The target is prefoldin subunit beta from a Candidatus Helarchaeota archaeon: MAKISPQMQQNLIQLQQLQQKMEILVTQRLQLDRELKETERALAELEPLDANALVYKTIGAILVKANRDKVKEELNDRKETLDMRIKTIMRQEERAKNDLEEKRKVVQAALQQSQVGGMGGGFPGPM

The starting binder is a nanobody, numbered sequentially along its chain: QVQLQESGGGLVQPGGSLRLSCAASGTTVRVNEMGWYRQAPGKERELVASIDYEGDTAYAESVEGRFTISRDNVKNTLYLQMNSLKPEDTAMYYCRDLTTLSWGQGTQVTVSS

Here is the predicted structure of the unmutated complex.
């Protein structure tokens, strides 16, 4: 690796940063997707119960008696916030995906020019 | 007892900016999930921005890039910076502590030429 230009080195660093950003966003979205599914299931279980139904919720290590309607309000709020957070992350994922694709094209074009017209296989690993 | 008091609303021209504040007492904005909601005439109240206890923010698509939620933990205050305001942003804006399920009283924002 004797002759990586400063510009190419910066491009490779930025490419790695975009890949890491993408991994973080996907992980966060998958966690929120699981929480949304759990919230929706809990709402479905509350739906057939009347206002006087005995409901408990977990606060740390303890179960606390809870009002059915207040728990429903809490879960509906949670669903709304999770939905918005998931959509926000999905938009960030799409932007990161597009940025990653554009950076890959820049690196690939620079590699092709340095190889005097030959198409190199993908670019080398980090550094 | 949790109390949330919004301020900073008013009349502004399209393209203008406003900063809403929500002063909190009886709760701590640093450790709670907080949100800004709005209700336009004849519409249901909708969530437009949230910030969780880790500082991660989320926005409704209609306001993303124009609105910024933030907090000042020293002043125990939640903010909504609203830029590039549109007539469609006209609404009563409410602060909510999503951890305690508490609402503020609201502050009116009117965007009109």
């Amino acid at each position: 690796m004797a002759k990586i230009s400063p510009q190419m080195q910066q491009n490779l660093i930025q490419l790695q940063q975009l890949q890491q950003k993408m991994e973080i966003l996907v992980t966060q979205r998958l966690q929120l997707d699981r929480e949304l599914k759990e919230t929706e299931r809990a709402l479905a279980e509350l739906e057939p119960l009347d206002a006087n139904a005995l409901v408990y919720k977990t606060i740390g290590a303890i179960l606390v008696k809870a009002n059915r309607d207040k728990v429903k309000e809490e879960l509906n709020d949670r669903k709304e916030t999770l939905d918005m957070r998931i959509k926000t992350i999905m938009r960030q994922e799409e932007r990161a995906k597009n940025d990653l694709e554009e950076k890959r094209k820049v690196v690939q074009a620079a590699l092709q020019q340095s190889q005097v017209g030959g198409m190199g296989g993908g670019f080398p690993g980090p550094m | 007892q949790v109390q949330l008091q919004e301020s900073g609303g008013g009349l502004v021209q399209p393209g203008g900016s406003l900063r809403l504040s929500c002063a909190a007492s009886g709760t701590t904005v640093r450790v709670n999930e907080m949100g800004w909601y709005r209700q336009a005439p004849g519409k249901e109240r909708e969530l437009v921005a949230s910030i969780d206890y880790e500082g991660d923010t989320a926005y409704a698509e209609s306001v993303e890039g124009r609105f910024t939620i933030s907090r000042d933990n020293v002043k125990n205050t939640l903010y909504l910076q609203m830029n590039s305001l549109k007539p469609e942003d006209t609404a009563m804006y409410y602060c909510r502590d999503l951890t305690t399920l508490s609402w503020g009283q609201g502050t009116q924002v009117t965007v009109s030429s």

The site is a helical stretch of the target, acidic at one end (Glu73, Glu74, Asp77, Glu80) and basic at the other (Arg85, Arg91, Arg95), with Thr81, Met84 and Thr88 along the way. The nanobody meets it with CDR2, CDR3 and framework residues. All structures and binding effects here are computed, and none has been tested experimentally.

What happens with tryptophan in place of Ser50 and proline in place of Tyr59? In CDR2, Ser50 grazes the target's Met84 and Arg85, while Tyr59's backbone hydrogen-bonds to Thr88 and Arg91. Predicted affinity decreases sharply, and no reliable complex emerges. Tryptophan may crowd the helix, or proline, lacking an amide hydrogen, may disrupt the backbone bonding.

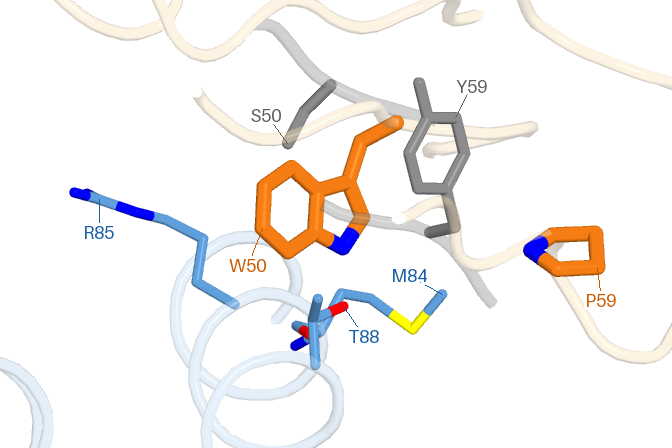
Tryptophan at 50 and proline at 59 near Met84, Arg85 and Thr88, with old side chains gray, new ones orange and target residues blue. In every panel, a dashed line is a polar contact in that particular model; the discussion ignores those that don't recur across predictions.

How about phenylalanine in place of Arg96? This CDR3 arginine forms salt bridges with the target's Glu73 and Asp77. The mutation is predicted to be very harmful, leaving the binding mode uncertain. An uncharged ring probably cannot satisfy those two carboxylates.

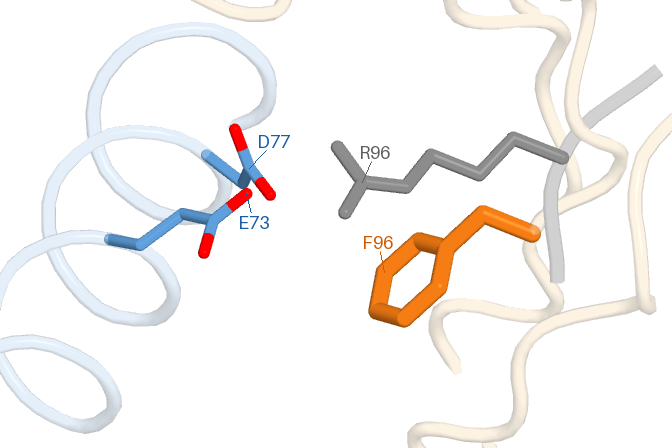
Phenylalanine at 96 near the target's Glu73 and Asp77.

What of isoleucine in place of Glu33 and valine in place of Ala58? Glu33, in CDR1, brushes the target's Arg78, Thr81 and Arg85; Ala58, in CDR2, rests against Met84, Arg85 and Thr88. The pair is expected to hurt badly, with no dependable placement on the target. Valine's branch may not fit, though isoleucine could also be responsible.

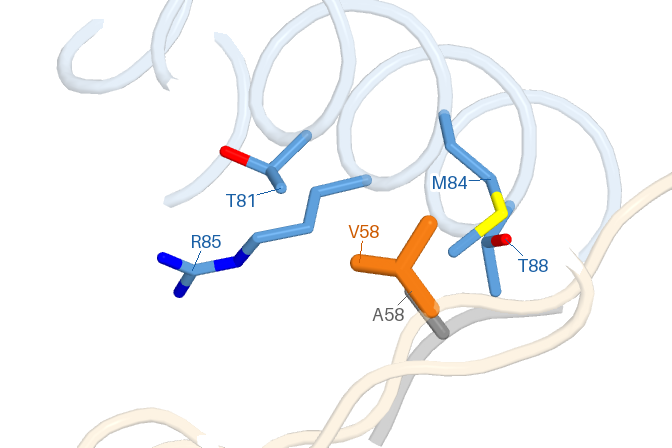
Valine at 58, overlaid on the earlier pose, near Met84, Arg85 and Thr88.

And valine in place of Ala58 with isoleucine in place of Leu98? Ala58 lies against the helix, while Leu98 in CDR3 only skims the target's Asp77 and Thr81. This is computed to be strongly unfavorable, again without a convincing complex. Valine is common to both losses, which casts suspicion on it without isolating it.

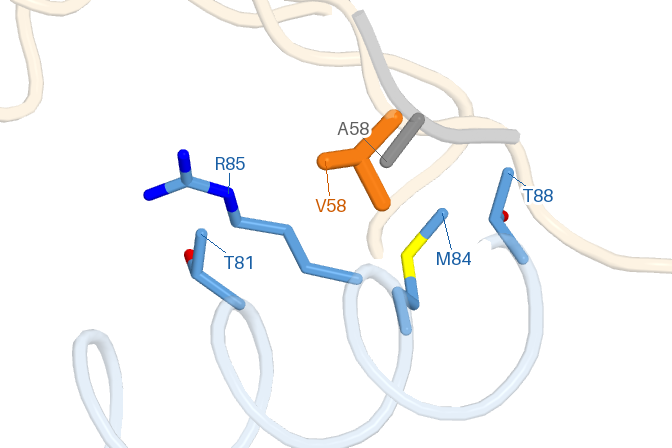
Valine at 58 near the target's Thr81, Met84, Arg85 and Thr88.

What does proline do in place of both Ala58 and Leu101? Ala58 meets the target around Met84, and Leu101 in CDR3 leans on its Glu74. Predicted affinity falls steeply and the docking becomes unreliable. Either proline could distort the backbone that presents these contacts.

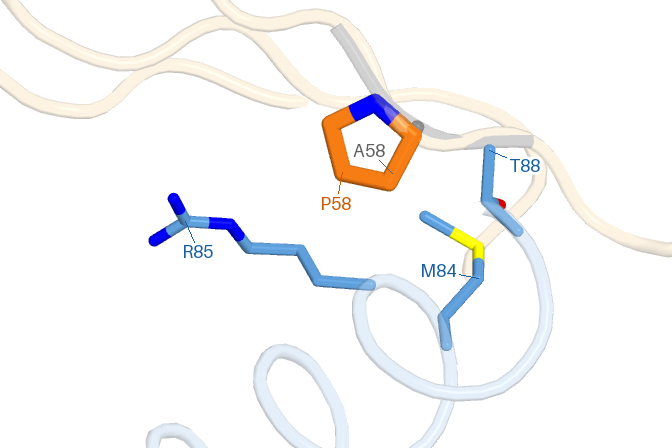
Proline at 58, overlaid on the earlier pose, near Met84, Arg85 and Thr88.

How does arginine in place of Asp52 fare, with lysine in place of Tyr59? Asp52 in CDR2 pairs with the target's Arg85, and Tyr59 bonds through its backbone. The variant is predicted to be harmless but no better, so the starting sequence remains the working design. Arg52 sits against the like-charged Arg85 but finds a salt bridge with the target's Glu35. Lys59 retains the backbone bonds, and the binder's Asp56 and Thr57 add backbone bonds to Arg85. Gains and losses may cancel.

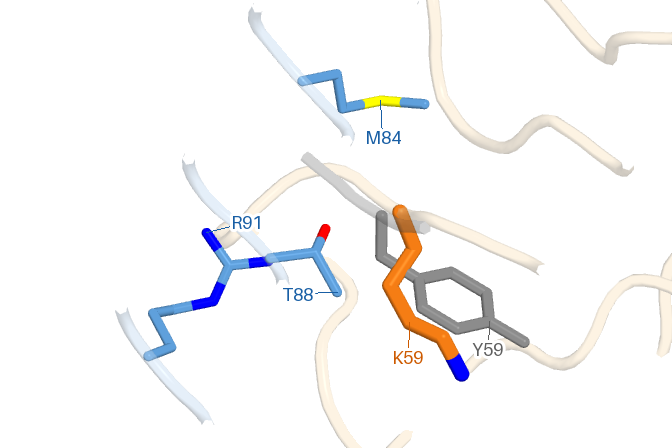
Lysine at 59 near the target's Met84, Thr88 and Arg91.

What about tryptophan in place of Glu33? The glutamate lightly touches the target's Arg78, Thr81 and Arg85. This is expected to hurt greatly, and no trustworthy pose results. A broad, rigid ring may fit poorly among these polar side chains.

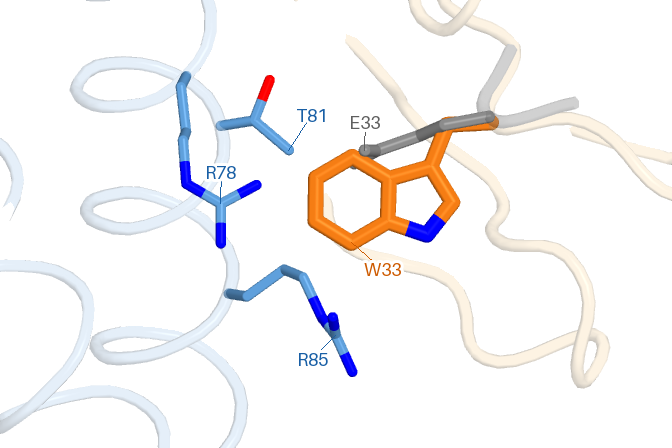
Tryptophan at 33 near the target's Arg78, Thr81 and Arg85.

How does glutamine behave in place of Ser50? The serine just reaches the target's Met84 and Arg85. The change is computed to be highly unfavorable, with no settled binding mode. Together with the tryptophan variant, this suggests that a light contact need not mean much spare room.

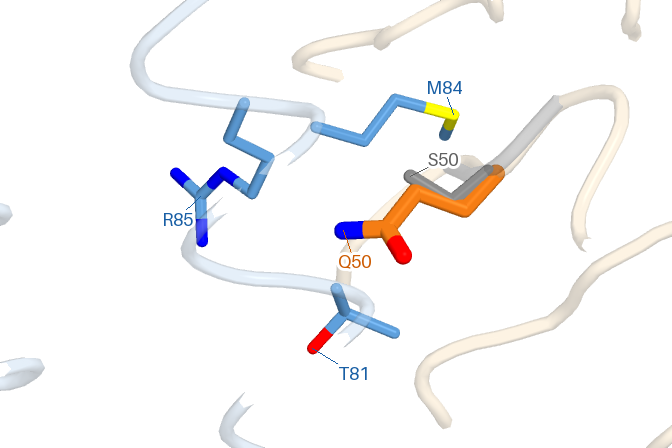
Glutamine at 50, overlaid on the earlier pose, near Thr81, Met84 and Arg85.

What follows from threonine in place of Ser50 and lysine in place of Arg96? Ser50 grazes the helix, and Arg96 bridges to the target's Glu73 and Asp77. Predicted affinity increases, and this becomes the working design. Lys96 preserves both salt bridges, Thr50 extends its light contact to Thr81, and the binder's Asp56 gains a backbone hydrogen bond to Arg85. Threonine's extra methyl may fill a small gap, though the two effects are not separated here.

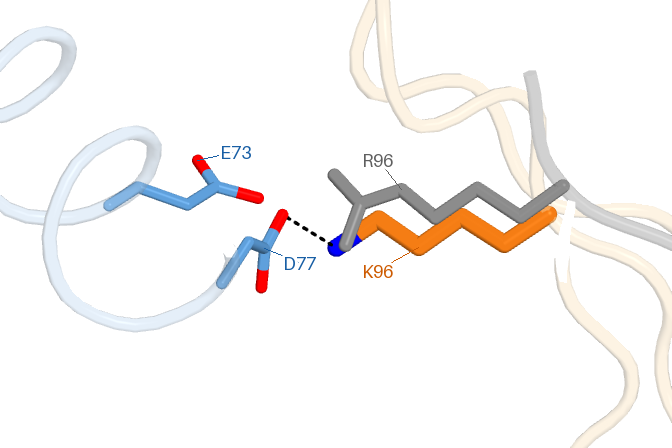
Lysine at 96 near the target's Glu73 and Asp77.

What about asparagine in place of Asp52 and tyrosine in place of Leu98? In the working design, Asp52 lies against the target's Arg85 and Leu98 against Asp77. The pair is predicted to be helpful, and both mutations are kept. Asn52 hardly meets Arg85, while Tyr98 covers Asp77 and Thr81. Elsewhere, the binder's Glu33 now hydrogen-bonds to Thr81, and its framework Tyr37 contacts and hydrogen-bonds to Glu80. The ring may seat the binder more snugly, but either mutation could contribute.

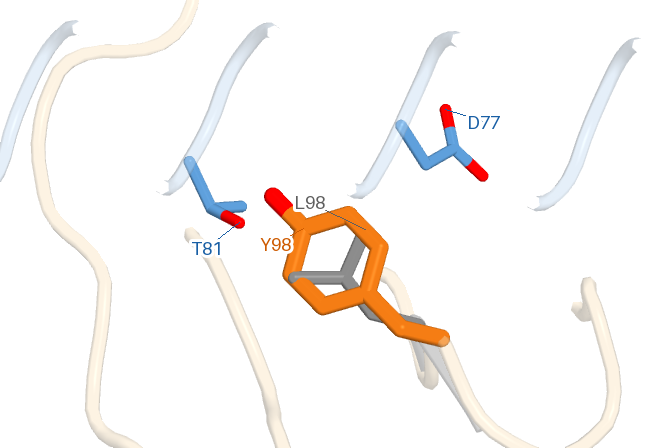
Tyrosine at 98 near the target's Asp77 and Thr81.

How does tryptophan fare in place of Tyr59? The tyrosine holds the target's Thr88 and Arg91 through backbone hydrogen bonds. The mutation is expected to help and joins the working design. Trp59 keeps those bonds and also presses against Thr88, so the benefit likely comes from added packing by the larger ring.

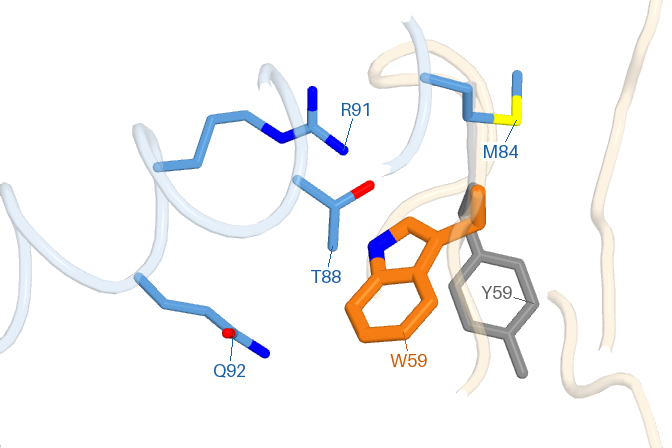
Tryptophan at 59 near the target's Met84, Thr88, Arg91 and Gln92.

What if arginine returns in place of Lys96? The lysine now pairs only with the target's Asp77. Predicted affinity is essentially unchanged, and lysine stays. Arg96 reaches Glu73 as well, yet positive charge seems to matter more than which residue supplies it. This hints that Thr50 drove the earlier paired gain.

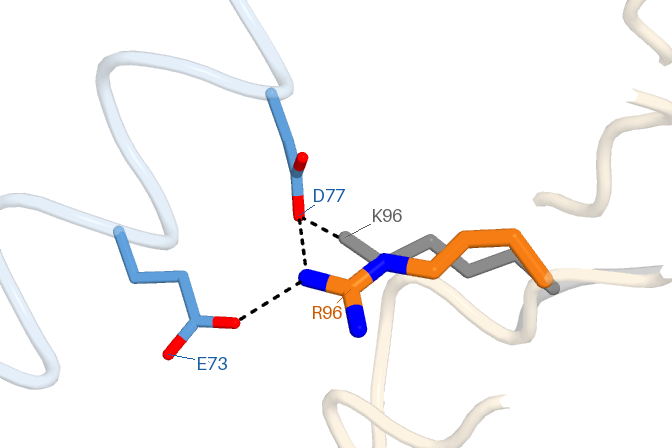
Arginine at 96 near the target's Glu73 and Asp77.

And tyrosine in place of Ala58, with isoleucine in place of Trp59? Ala58 nestles against the target's Met84, Arg85 and Thr88, while Trp59 bonds to Thr88 and Arg91 and covers Thr88. The variant is predicted to be severely harmful, without a credible complex. Tyrosine probably overfills the alanine's space, and losing the tryptophan ring may add to the cost.

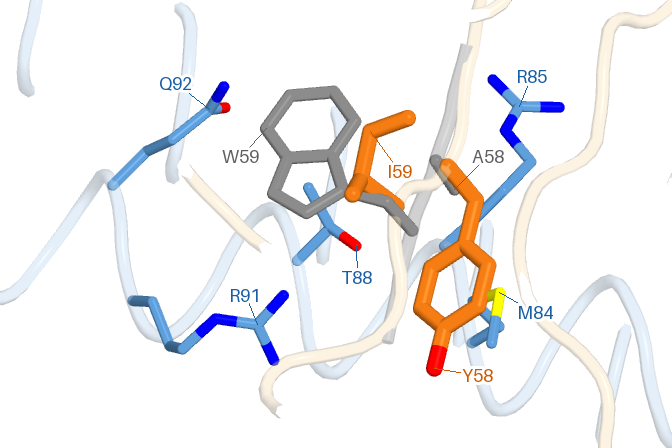
Tyrosine at 58 and isoleucine at 59, overlaid on the earlier pose, near Met84, Arg85, Thr88 and Arg91.

What comes of aspartate in place of Thr28 and asparagine in place of Thr99? Neither threonine, in CDR1 and CDR3 respectively, touches the target consistently. The pair is computed to be neutral and is not kept. The replacements make no lasting contact either, which likely explains the result.

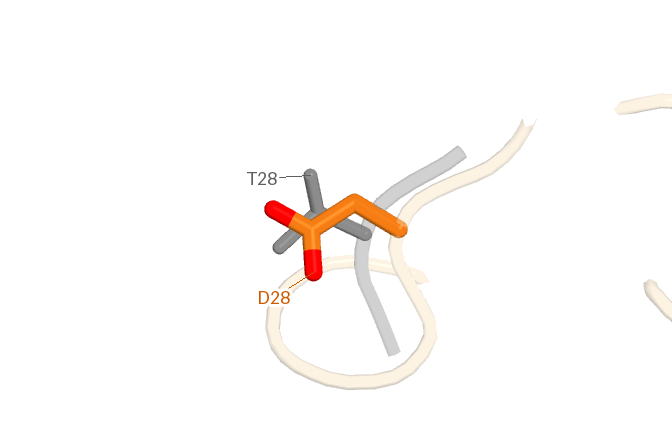
Aspartate at 28, with no target residue close enough to draw.

How about arginine in place of Ala58 and glutamine in place of Tyr98? Ala58 sits on the target's Met84, Arg85 and Thr88, and Tyr98 on Asp77 and Thr81. Predicted affinity decreases drastically, and the pose is no longer reliable. Arginine would bring bulk and like charge next to Arg85, while glutamine gives up the ring; either could be costly.

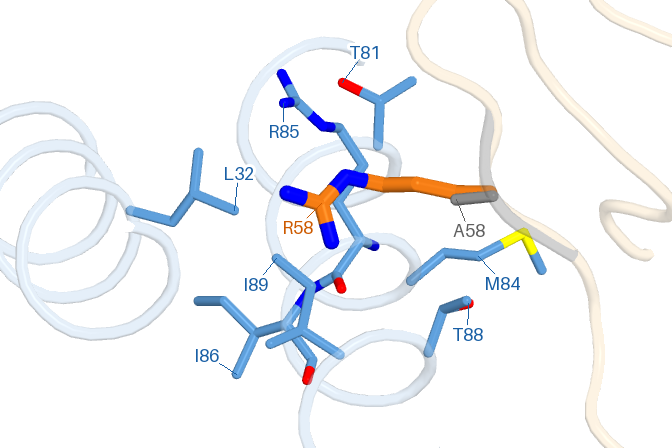
Arginine at 58, overlaid on the earlier pose, near Leu32, Met84, Arg85 and Thr88.

What about arginine in place of Lys96 alongside asparagine in place of Thr99? Lys96 pairs with the target's Asp77, and Thr99 has no regular partner. The combination is predicted to be harmless, with no gain to carry forward. Arg96 again bridges to Glu73 and Asp77, and Asn99 stays unengaged, consistent with the earlier variants at these positions.

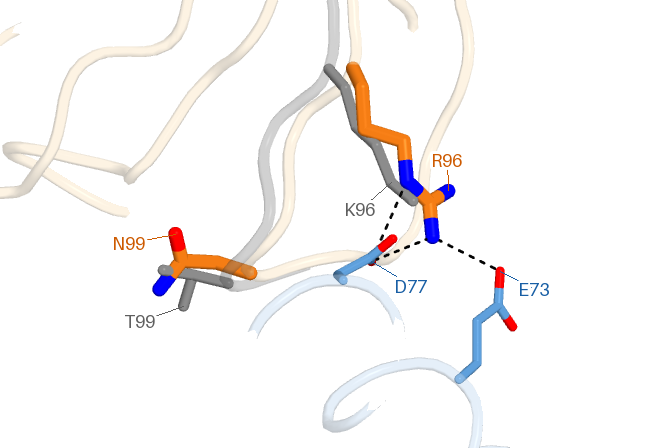
Arginine at 96 and asparagine at 99, shown with the target's Glu73 and Asp77.

What happens with lysine in place of Glu33 and isoleucine in place of Leu101? Glu33 hydrogen-bonds to the target's Thr81, and Leu101 rests on Glu73 and Glu74. Predicted affinity holds roughly level, so the working design stands. Ile101 keeps the same contacts, while Lys33 has no persistent one. The lost hydrogen bond seems dispensable, and flexible lysine may move aside where tryptophan could not.

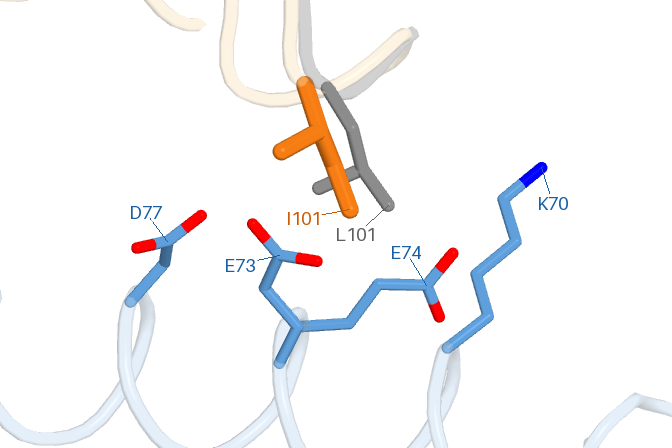
Isoleucine at 101 near the target's Lys70, Glu73, Glu74 and Asp77.

What does aspartate in place of Thr28 do alone? The threonine makes no sustained target contact. The mutation is expected to make little difference and is not kept. Asp28 is equally unengaged, probably too distant for its charge to matter.

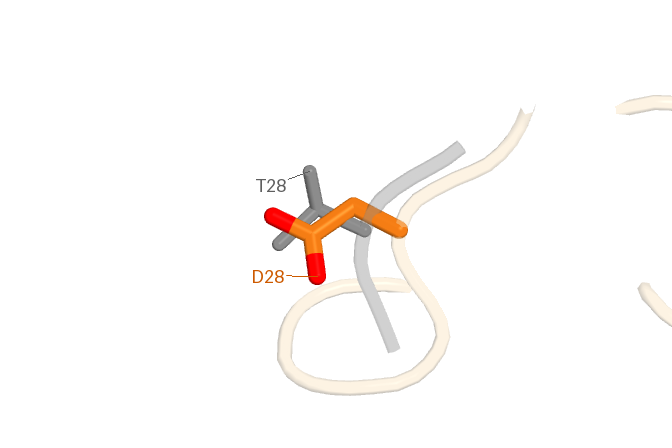
Aspartate at 28, with no target residue within drawing range.

The best design carries Thr50, Asn52, Trp59, Lys96 and Tyr98. It has a confidently modeled interface and is predicted to bind far better than the start: QVQLQESGGGLVQPGGSLRLSCAASGTTVRVNEMGWYRQAPGKERELVATINYEGDTAWAESVEGRFTISRDNVKNTLYLQMNSLKPEDTAMYYCKDYTTLSWGQGTQVTVSS

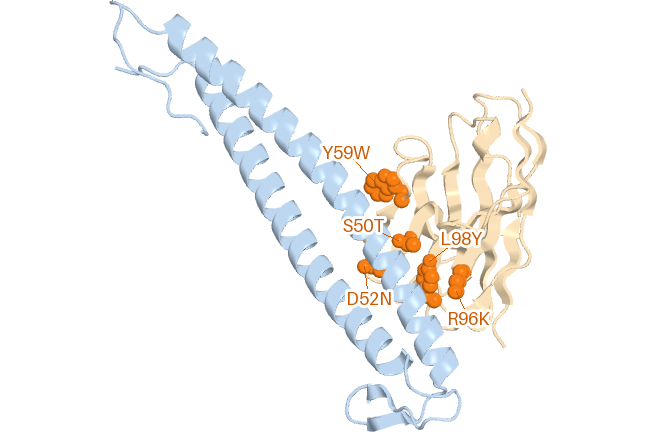
The final complex, with the target pale blue, the binder pale orange and side chains that differ from the start as orange spheres.

The predictions favor a binder that matches the charges along this helix and fits closely over its middle. At the acidic end, they favor lysine or arginine at 96 for the target's Asp77, leucine or isoleucine at 101 against Glu73 and Glu74, and tyrosine at 98 over Asp77 and Thr81, though that tyrosine's benefit is never isolated. At the basic end, the binder's Asp56 pairs with Arg85, its Glu64 pairs with Arg91 and Arg95, and its Glu61 rests on Arg91. Tryptophan is preferred at 59, where it covers Thr88 and preserves the backbone hydrogen bonds.

In between, the binder's Tyr37 and Leu47 meet the target's Glu80, with Leu47 also covering Thr81 and Met84. Small residues are favored beside them: threonine at 50 and alanine at 58. Every variant that replaces Ala58 fares much worse in the models, although each carries a second mutation. The predictions also argue against long or bulky side chains at 50, tryptophan at 33, an uncharged ring at 96, and the proline-containing pairs tried in the contact loops.